Nanobody recognition of a Klebsiella chemotaxis protein

The target is a methyl-accepting chemotaxis protein from Klebsiella pneumoniae, possibly a single domain of it. Its site is a largely helical surface that mixes charged and hydrophobic side chains.

Target sequence: AQQSLDSFARLEELMDASLAQQAGDPQALQRSRAVADLHQQLLMVRYQVRGYVFERSDKAEQAAFAAFDALRQAATALRGQLPGEADAALEQAMGSLQGYRGGIEQFRAGVIRTRQAQQAMQSSTQD

Starting binder, a 119-residue nanobody: QVQLQESGGGLVQAGGSLRLSCAASGITIRDNDLAWYRQTPGKQRERIAIISSGGRTRYVDSVKGRFTISRDDAKNTMYLQMNSLIPEDTAVYYCNLIEFPVGRIEEFWGRGTQVTVSS

Co-folded model of the target and the binder:
């Protein structure tokens, strides 16, 4: 489903509402920008995953998982720094990311199985 | 609900041509990647061509220069032009649509169309 995007969109809404109530607070603005950056990184993960599905190369695989790791690290660094319910929303978004990574890992397993089956098929046809 | 319908398969003599179509309903193809797979009995289904939403294409070596994948986003339809057919191209051909919602990868498949190439 669209749980990861919905979770980050909700997080952005909470941060925007907090910023509107705390106008002029530089730390509130900085936190809101950090959350927007996380959302952009999530869209970059989607882009890299799409590239991996298209290419199925080791390089594209590494790029997709590296983007995931960078996003997870950025989200982890922000935990405990957000006001009100925004930190809980971040925790929920991070849970959704874990599910997404699991789905990509299942896709990778399929790529590996297909590669192995093609290698076995090539050996069989030479007989 | 998403449905993919292949058409254009059939019996053809070696050296001949066929054009396969894959019409999508329940989803627009415009933003999605599309692929053709084929499968012979007892073998794994193999991706033989893919076309991205931006129009980039990739082919396996066995069909390069003979097959052309294309898309018509306005008609919500993908095509596979198959030229210079050989008996080894005999297979069930499947349409595949790949959607990338944030949080997962979604694949949709057609029911397949038989292509038989006689010598």
């Amino acid at each position: 489903a669209q749980q990861s995007l919905d979770s980050f969109a909700r997080l952005e809404e909470l941060m925007d509402a907090s910023l509107a109530q705390q106008a002029g607070d530089p730390q509130a603005l900085q936190r809101s920008r950090a959350v927007a950056d996380l959302h952009q990184q999530l869209l970059m993960v989607r882009y890299q995953v799409r590239g991996y599905v298209f290419e199925r190369s080791d390089k594209a695989e590494q790029a997709a998982f590296a983007a995931f790791d960078a996003l997870r690290q950025a989200a982890t660094a922000l935990r405990g720094q957000l006001p009100g319910e925004a930190d809980a929303a971040l925790e929920q978004a991070m849970g959704s990311l874990q599910g997404y990574r699991g789905g990509i890992e299942q896709f990778r397993a399929g790529v590996i199985r297909t590669r192995q089956a093609q290698q076995a098929m090539q050996s069989s046809t030479q007989d | 609900q998403v449905q993919l319908q292949e058409s254009g398969g059939g019996l053809v003599q070696a050296g001949g041509s066929l054009r396969l179509s894959c019409a999508a309903s329940g989803i627009t193809i415009r933003d999605n990647d599309l692929a053709w797979y084929r499968q012979t009995p007892g073998k794994q289904r193999e991706r033989i061509a893919i076309i991205s939403s931006g129009g980039r294409t990739r082919y396996v070596d066995s069909v390069k220069g003979r097959f052309t994948i294309s898309r018509d986003d306005a008609k919500n339809t993908m095509y596979l032009q198959m030229n210079s057919l050989i008996p080894e191209d005999t297979a069930v051909y499947y349409c595949n649509l790949i959607e990338f919602p944030v949080g997962r990868i979604e694949e949709f498949w057609g029911r397949g169309t038989q292509v038989t190439v006689s010598s």

Residues are numbered sequentially along each chain, without an antibody scheme. All structures and effects on binding are a model's computed estimates, not measurements. Each mutant is compared with the parent, meaning the best design so far, and every swap is in the binder.

1. Binding is examined with glutamine in place of Val102, in CDR3, and the predicted result is a large loss. Valine rests against target Ser4, Leu5, Leu42 and Arg46, whereas the mutant cannot be placed reliably. A longer, polar side chain probably suits this leucine-lined spot poorly.

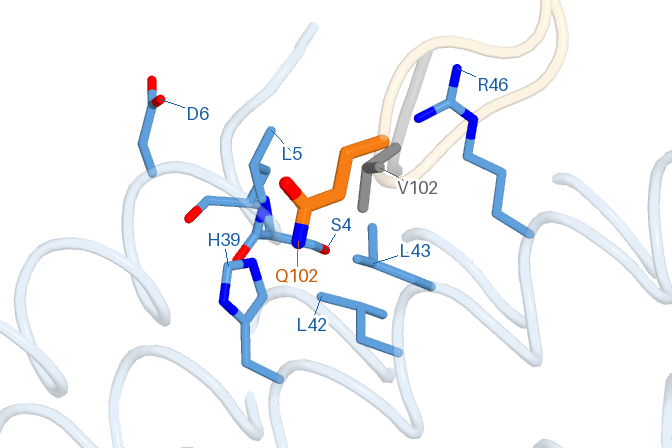
Glutamine in place of Val102, overlaid on the parent's pose near target Leu5, Leu42 and Arg46, with the old side chain gray, the new orange and target residues blue. Each close-up shows one of several predicted models, with close polar atoms joined by dashes; the description keeps to bonds found in a majority of the models.

2. Swapped into CDR2, asparagine in place of Arg58 boosts predicted binding. Arginine lies against target Phe54 and forms a salt bridge with target Glu55; asparagine keeps only the Phe54 contact. The bridge may be dispensable because binder Arg56 also pairs with Glu55, though the contacts do not explain the gain. This mutant becomes the parent.

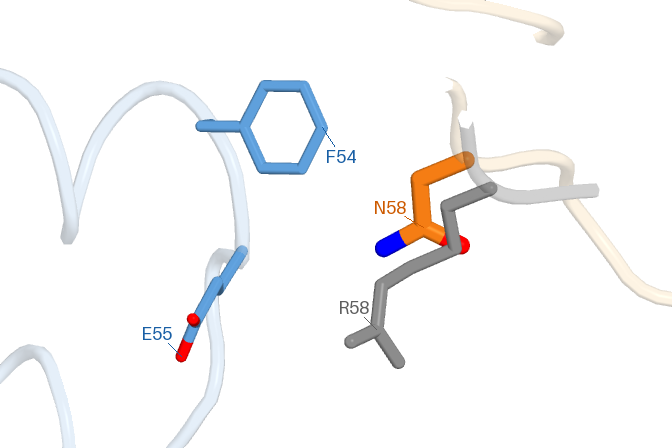
Asparagine in place of Arg58, with target Phe54 and Glu55.

3. Glutamine in place of Val102, now alongside Asn58, gives a binder predicted to be severely impaired. Valine here meets target Leu5, Leu42 and Arg46, and glutamine again leaves the docking uncertain. The CDR2 swap does not make it tolerable.

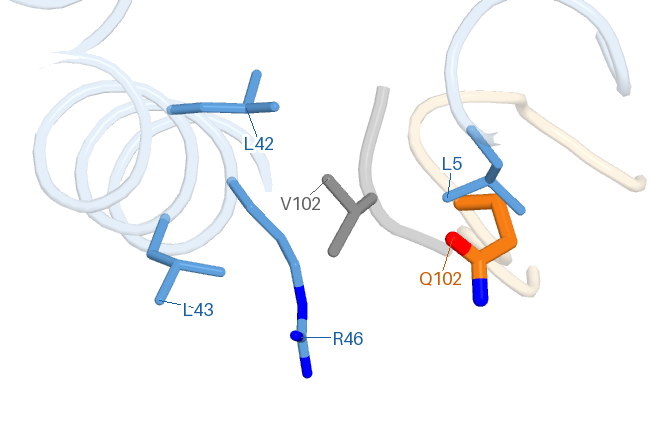
Glutamine in place of Val102, overlaid on the parent's pose near target Leu5, Leu42 and Arg46.

4. In terms of predicted binding, methionine in place of Asn32 (CDR1), leucine in place of Thr57 (CDR2) and arginine in place of Gly103 (CDR3) are together a long step backward. The original residues only graze the target: Asn32 at Arg50, Thr57 at Phe54, and Gly103 at Ser4 and Tyr100. All three replacements add bulk, but no dependable complex emerges and none can be singled out.

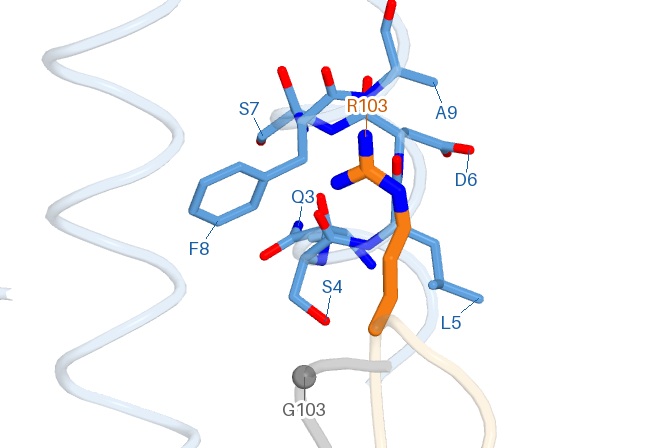
Arginine in place of Gly103, overlaid on the parent's pose near target Ser4, Asp6 and Ser7.

5. There is reason to expect that glutamate in place of Gly103 makes binding much weaker. Glycine brushes target Ser4 and Tyr100, while the mutant has no trustworthy placement. In this parent, the loop may struggle to accommodate a long side chain.

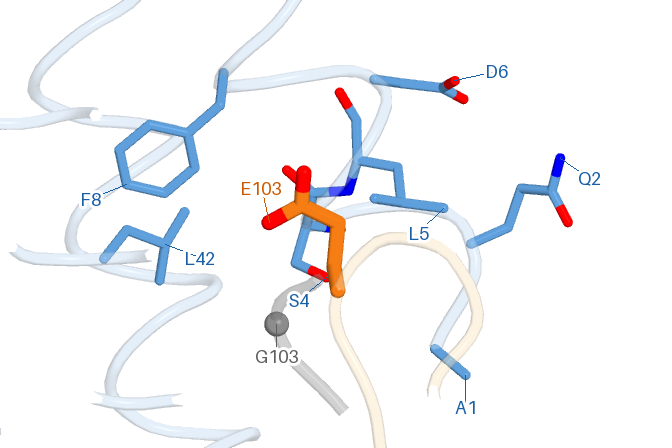
Glutamate in place of Gly103, overlaid on the parent's pose near target Ser4, Asp6 and Leu42.

6. With phenylalanine in place of Asn58, the computed result is a large loss. Asparagine sits against target Phe54, where a second ring could in principle stack, yet the mutant finds no convincing fit. The position may favor something small and polar.

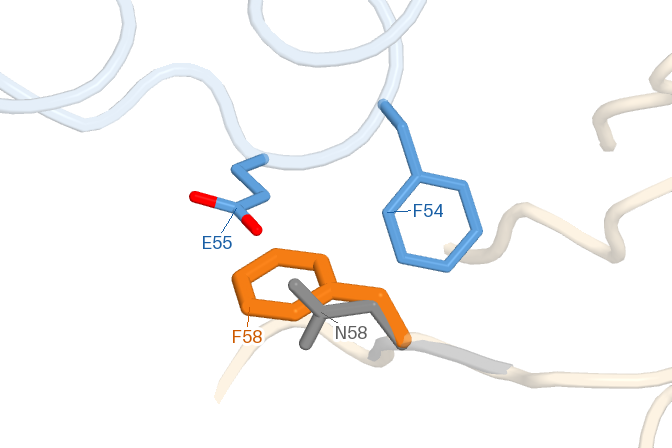
Phenylalanine in place of Asn58, overlaid on the parent's pose near target Phe54 and Glu55.

7. Swapped in together, phenylalanine in place of Asp33 (CDR1), leucine in place of Pro101 and glutamate in place of Gly103 greatly boost predicted binding. Position 33 trades a salt bridge with target Arg50 for packing against Arg50 and Phe54. Leu101, like proline, only skims target Arg46. Glu103 lies against target Asp6, Ser7, Leu42 and Tyr100 and hydrogen-bonds to Ser7's side chain and backbone, despite Asp6's like charge.

Binder Val102 leaves target Leu42, gaining contact with Asp6 and a backbone hydrogen bond to Arg46. Binder Phe100 loses target Val49, and binder Arg104 its hydrogen bond to target Ala1. Since glutamate alone fares badly in mutant 5, it apparently needs one or both companions; perhaps removing proline frees the loop. All three swaps enter the new parent.

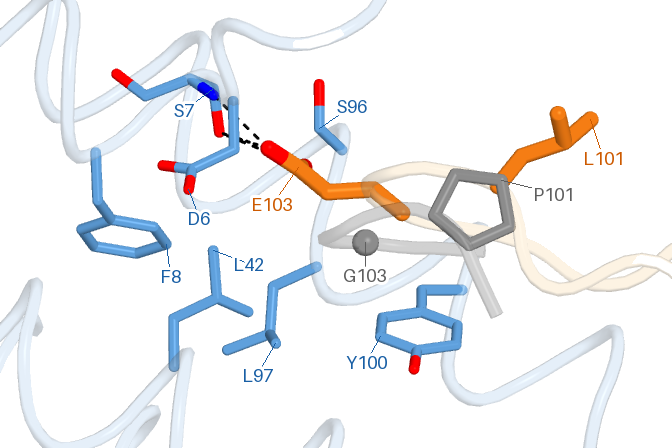
Glutamate in place of Gly103 and leucine in place of Pro101, with target Asp6, Ser7, Leu42 and Tyr100.

8. The next mutant has serine in place of Phe33 and, in CDR2, glycine in place of Ser53 and leucine in place of Arg56; the prediction is a badly impaired binder. Ser33 gives up packing on target Arg50 and Phe54 and merely grazes Val53. Gly53 loses the hydrogen bond to target Arg50, and Leu56 keeps target Phe54 but cannot pair with Glu55. Any of these losses could contribute.

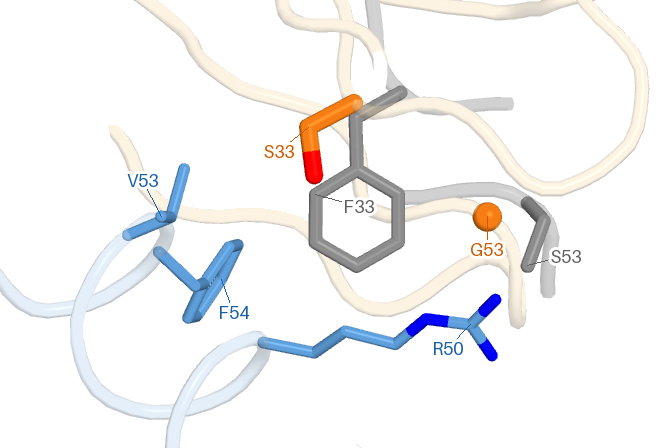
Serine in place of Phe33 and glycine in place of Ser53, with target Arg50, Val53 and Phe54.

9. For predicted binding, serine in place of Glu103 is a step backward. Serine rests only on target Ser4, surrendering the Ser7 hydrogen bonds and the packing around them. Binder Val102 shifts toward target Gln2, losing Asp6 and its bond to Arg46, and framework Lys43 leaves target Met121. This single swap shows that glutamate contributes in this parent, probably through its reach and hydrogen bonding.

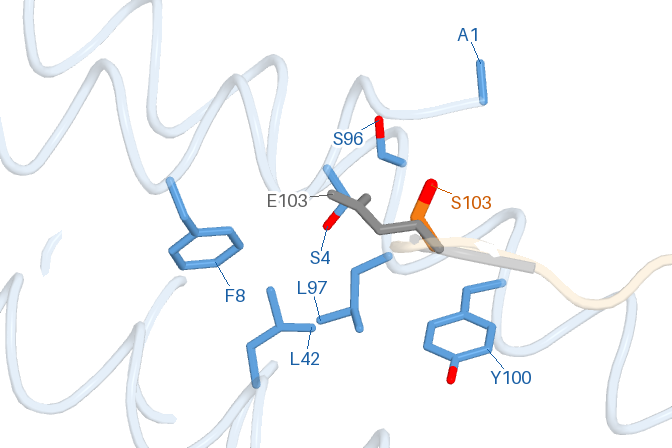
Serine in place of Glu103, with target Ser4, Leu42 and Tyr100.

10. Isoleucine in place of Ser52, glycine in place of Arg56 and histidine in place of Asn58 are expected to make binding far weaker. All three CDR2 positions lose their hold on target Phe54, and the bridge to Glu55 disappears. In CDR3, Ile98 loses target Val53, and Val102 loses target Asp6 and Arg46. Disturbing this cluster seems to loosen the wider interface.

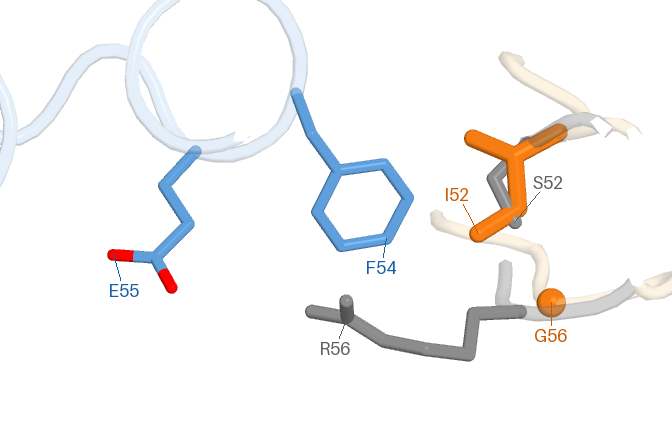
Isoleucine in place of Ser52 and glycine in place of Arg56, with target Phe54 and Glu55.

11. Binding is examined with aspartate in place of Phe33, arginine in place of Asn58 and proline in place of Leu101, and the modelled result is a large loss. Salt bridges return from Asp33 to target Arg50 and from Arg58 to target Glu55, but the ring's packing is gone and Pro101 makes no lasting contact. Binder Val102 and Glu103 slide toward target Gln3, and backbone-mediated bonds to target Arg46 and Val53 break. This is the starting design plus Glu103, which again suggests that glutamate depends on its setting.

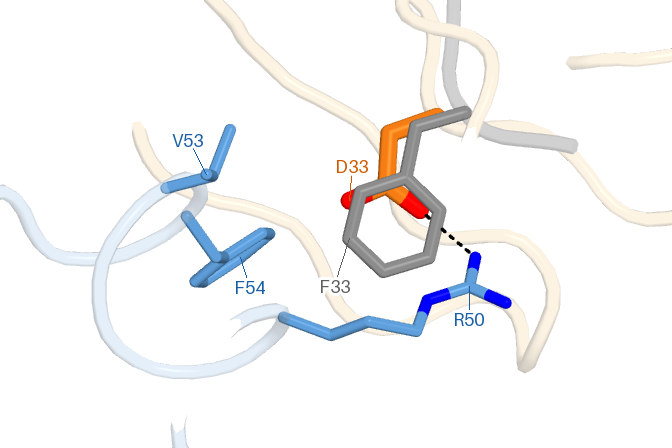
Aspartate in place of Phe33, with target Arg50, Val53 and Phe54.

12. Introducing tyrosine in place of Phe33, with aspartate in place of Glu106 and arginine in place of Glu107 in CDR3, sharply impairs predicted binding. In the parent, Phe33 lies on target Arg50 and Phe54, Glu106 has no regular partner, and Glu107 brushes target Phe107. The mutant's placement is unreliable, so the added hydroxyl cannot be judged apart from the shortened acid and the charge reversal.

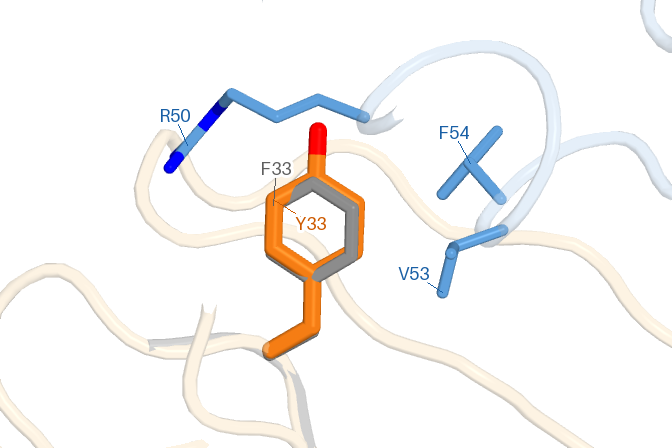
Tyrosine in place of Phe33, overlaid on the parent's pose near target Arg50, Val53 and Phe54.

13. Methionine in place of Ser52 yields a binder predicted to be strongly impaired. Both side chains meet target Phe54, and the only contact lost is the distant hydrogen bond from binder Glu103 to target Ser7's side chain. That hardly explains so large an effect, though extra bulk may shift the binder's seating.

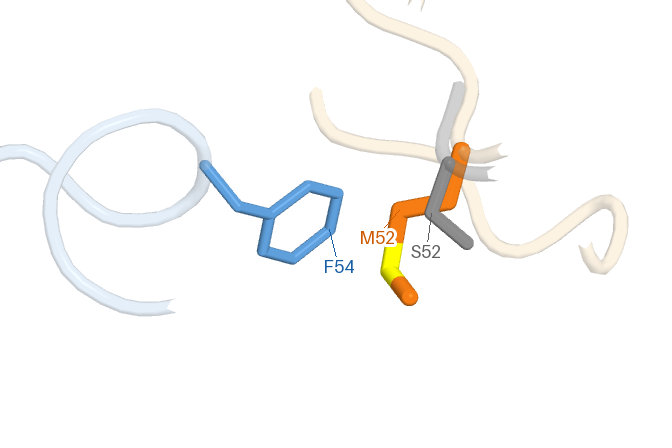
Methionine in place of Ser52, with target Phe54.

14. Glutamate in place of Thr57, histidine in place of Asn58 and isoleucine in place of Phe100 (CDR3) amount to a major step backward in predicted binding. In the parent, Thr57 grazes target Phe54, Asn58 rests on it, and Phe100 covers target Arg50 and Val53. No reliable arrangement emerges for the mutant, leaving the cause unresolved.

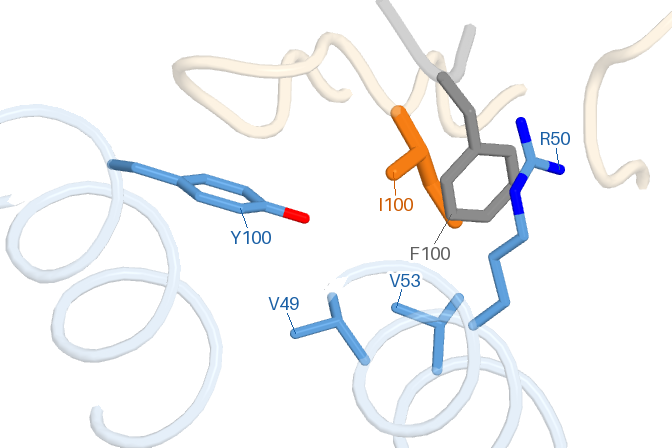
Isoleucine in place of Phe100, with target Val49, Arg50 and Val53.

15. There is reason to expect that leucine in place of Asn58, glutamate in place of Phe100 and threonine in place of Glu103 make binding much weaker. The swaps alter contacts with three parts of the target: Phe54, the Arg50 and Val53 patch, and the Ser7 region. With the docking uncertain, their effects cannot be separated.

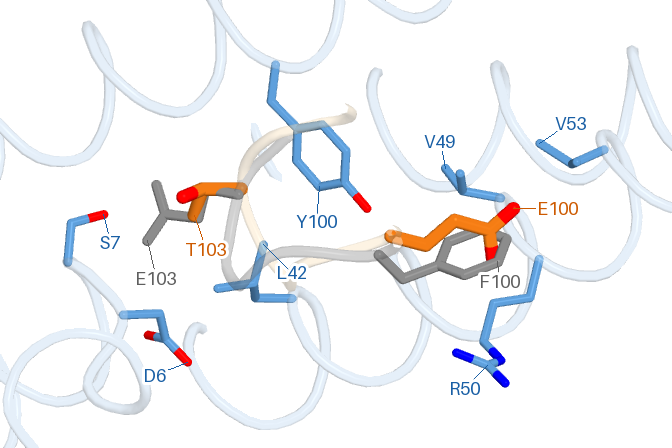
Threonine in place of Glu103 and glutamate in place of Phe100, overlaid on the parent's pose near target Ser7, Arg50 and Val53.

16. For aspartate in place of Phe100, the predicted result is a large loss. An acid might pair with target Arg50, but the mutant has no credible bound position. The ring's cover over target Val53 and the hydrocarbon stem of Arg50 probably matters more than opposite charge.

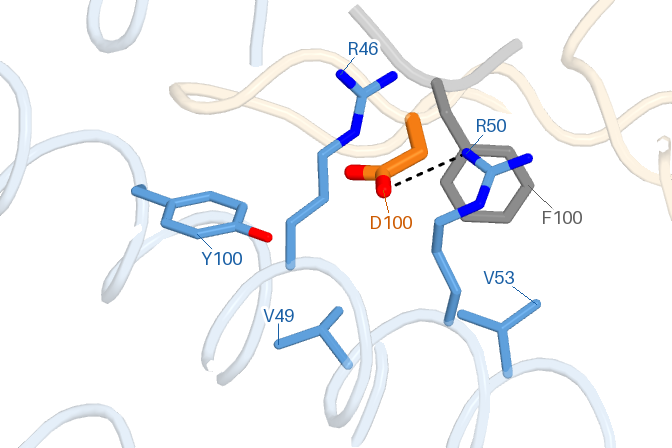
Aspartate in place of Phe100, overlaid on the parent's pose near target Arg46, Arg50 and Val53.

17. Swapped in alone, isoleucine in place of Phe100 impairs predicted binding. It keeps target Arg50 and Val53, adds Val49 and makes a backbone hydrogen bond to Arg46. Binder Ile50 gains target Val53, and Val102 gains target Leu42 and Leu43, but Val102 loses its Arg46 bond and Glu103 leaves Leu42. A branched hydrocarbon does less harm than aspartate, yet a flat ring seems to fit best.

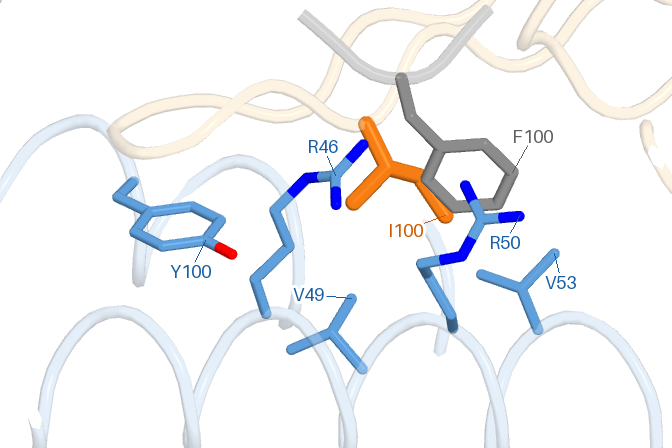
Isoleucine in place of Phe100, with target Arg46, Val49, Arg50 and Val53.

18. With asparagine in place of Arg56, serine in place of Val102 and leucine in place of Arg104 (CDR3), the computed verdict is a heavily impaired binder. Asn56 keeps target Phe54 but lacks the bridge to Glu55. Ser102 abandons target Ser4, Asp6 and Arg46, only brushing Ala1 and Gln2. Position 104 exchanges a faint touch on target Tyr100 for one on target Gly103. A new contact between framework Gln44 and target Ala117 evidently does not compensate.

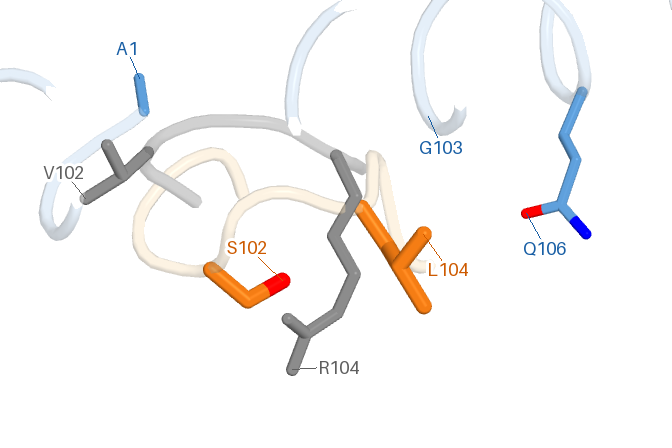
Serine in place of Val102 and leucine in place of Arg104, with the parent overlaid on the new pose near target Ala1, Gly103 and Gln106.

The best design overall is mutant 7, carrying Phe33, Asn58, Leu101 and Glu103. Its interface is modelled with confidence, and its predicted binding is far better than the starting design's.

Final sequence: QVQLQESGGGLVQAGGSLRLSCAASGITIRDNFLAWYRQTPGKQRERIAIISSGGRTNYVDSVKGRFTISRDDAKNTMYLQMNSLIPEDTAVYYCNLIEFLVERIEEFWGRGTQVTVSS

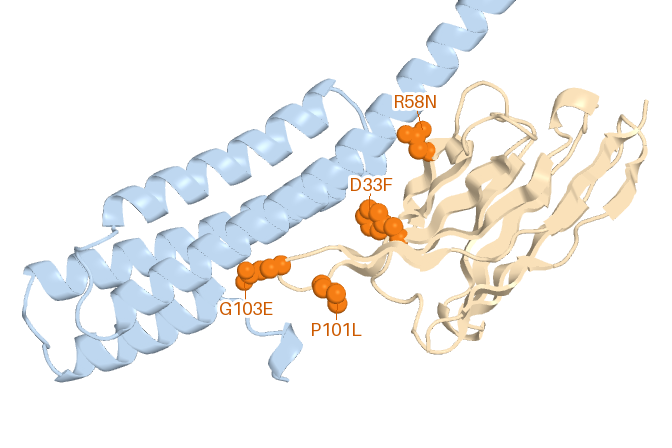
The final complex, with the target pale blue, the binder pale orange and side chains that differ from the start as orange spheres.

The predictions favor a binder that covers target Arg50, Val53 and Phe54 with phenylalanines at 33 and 100, supported by Ile50 and Ile98, although Phe33 is never tested alone. Around target Phe54 they favor small polar residues, Ser52 and Asn58. The favored design also keeps Ser53 bonded to target Arg50, Arg56 paired with target Glu55, and framework Arg47 bonded to the backbone of target Val53 and Phe54. In CDR3, the predictions prefer compact, nonpolar Val102 and a glutamate at 103 that reaches target Ser7, the latter only in the company of Phe33 and Leu101.

They disfavor extra bulk at 52, phenylalanine at 58, glutamine at 102 and loss of the ring at 100. They also caution against trading packing for salt bridges, since this site appears to reward fit more than charge pairing.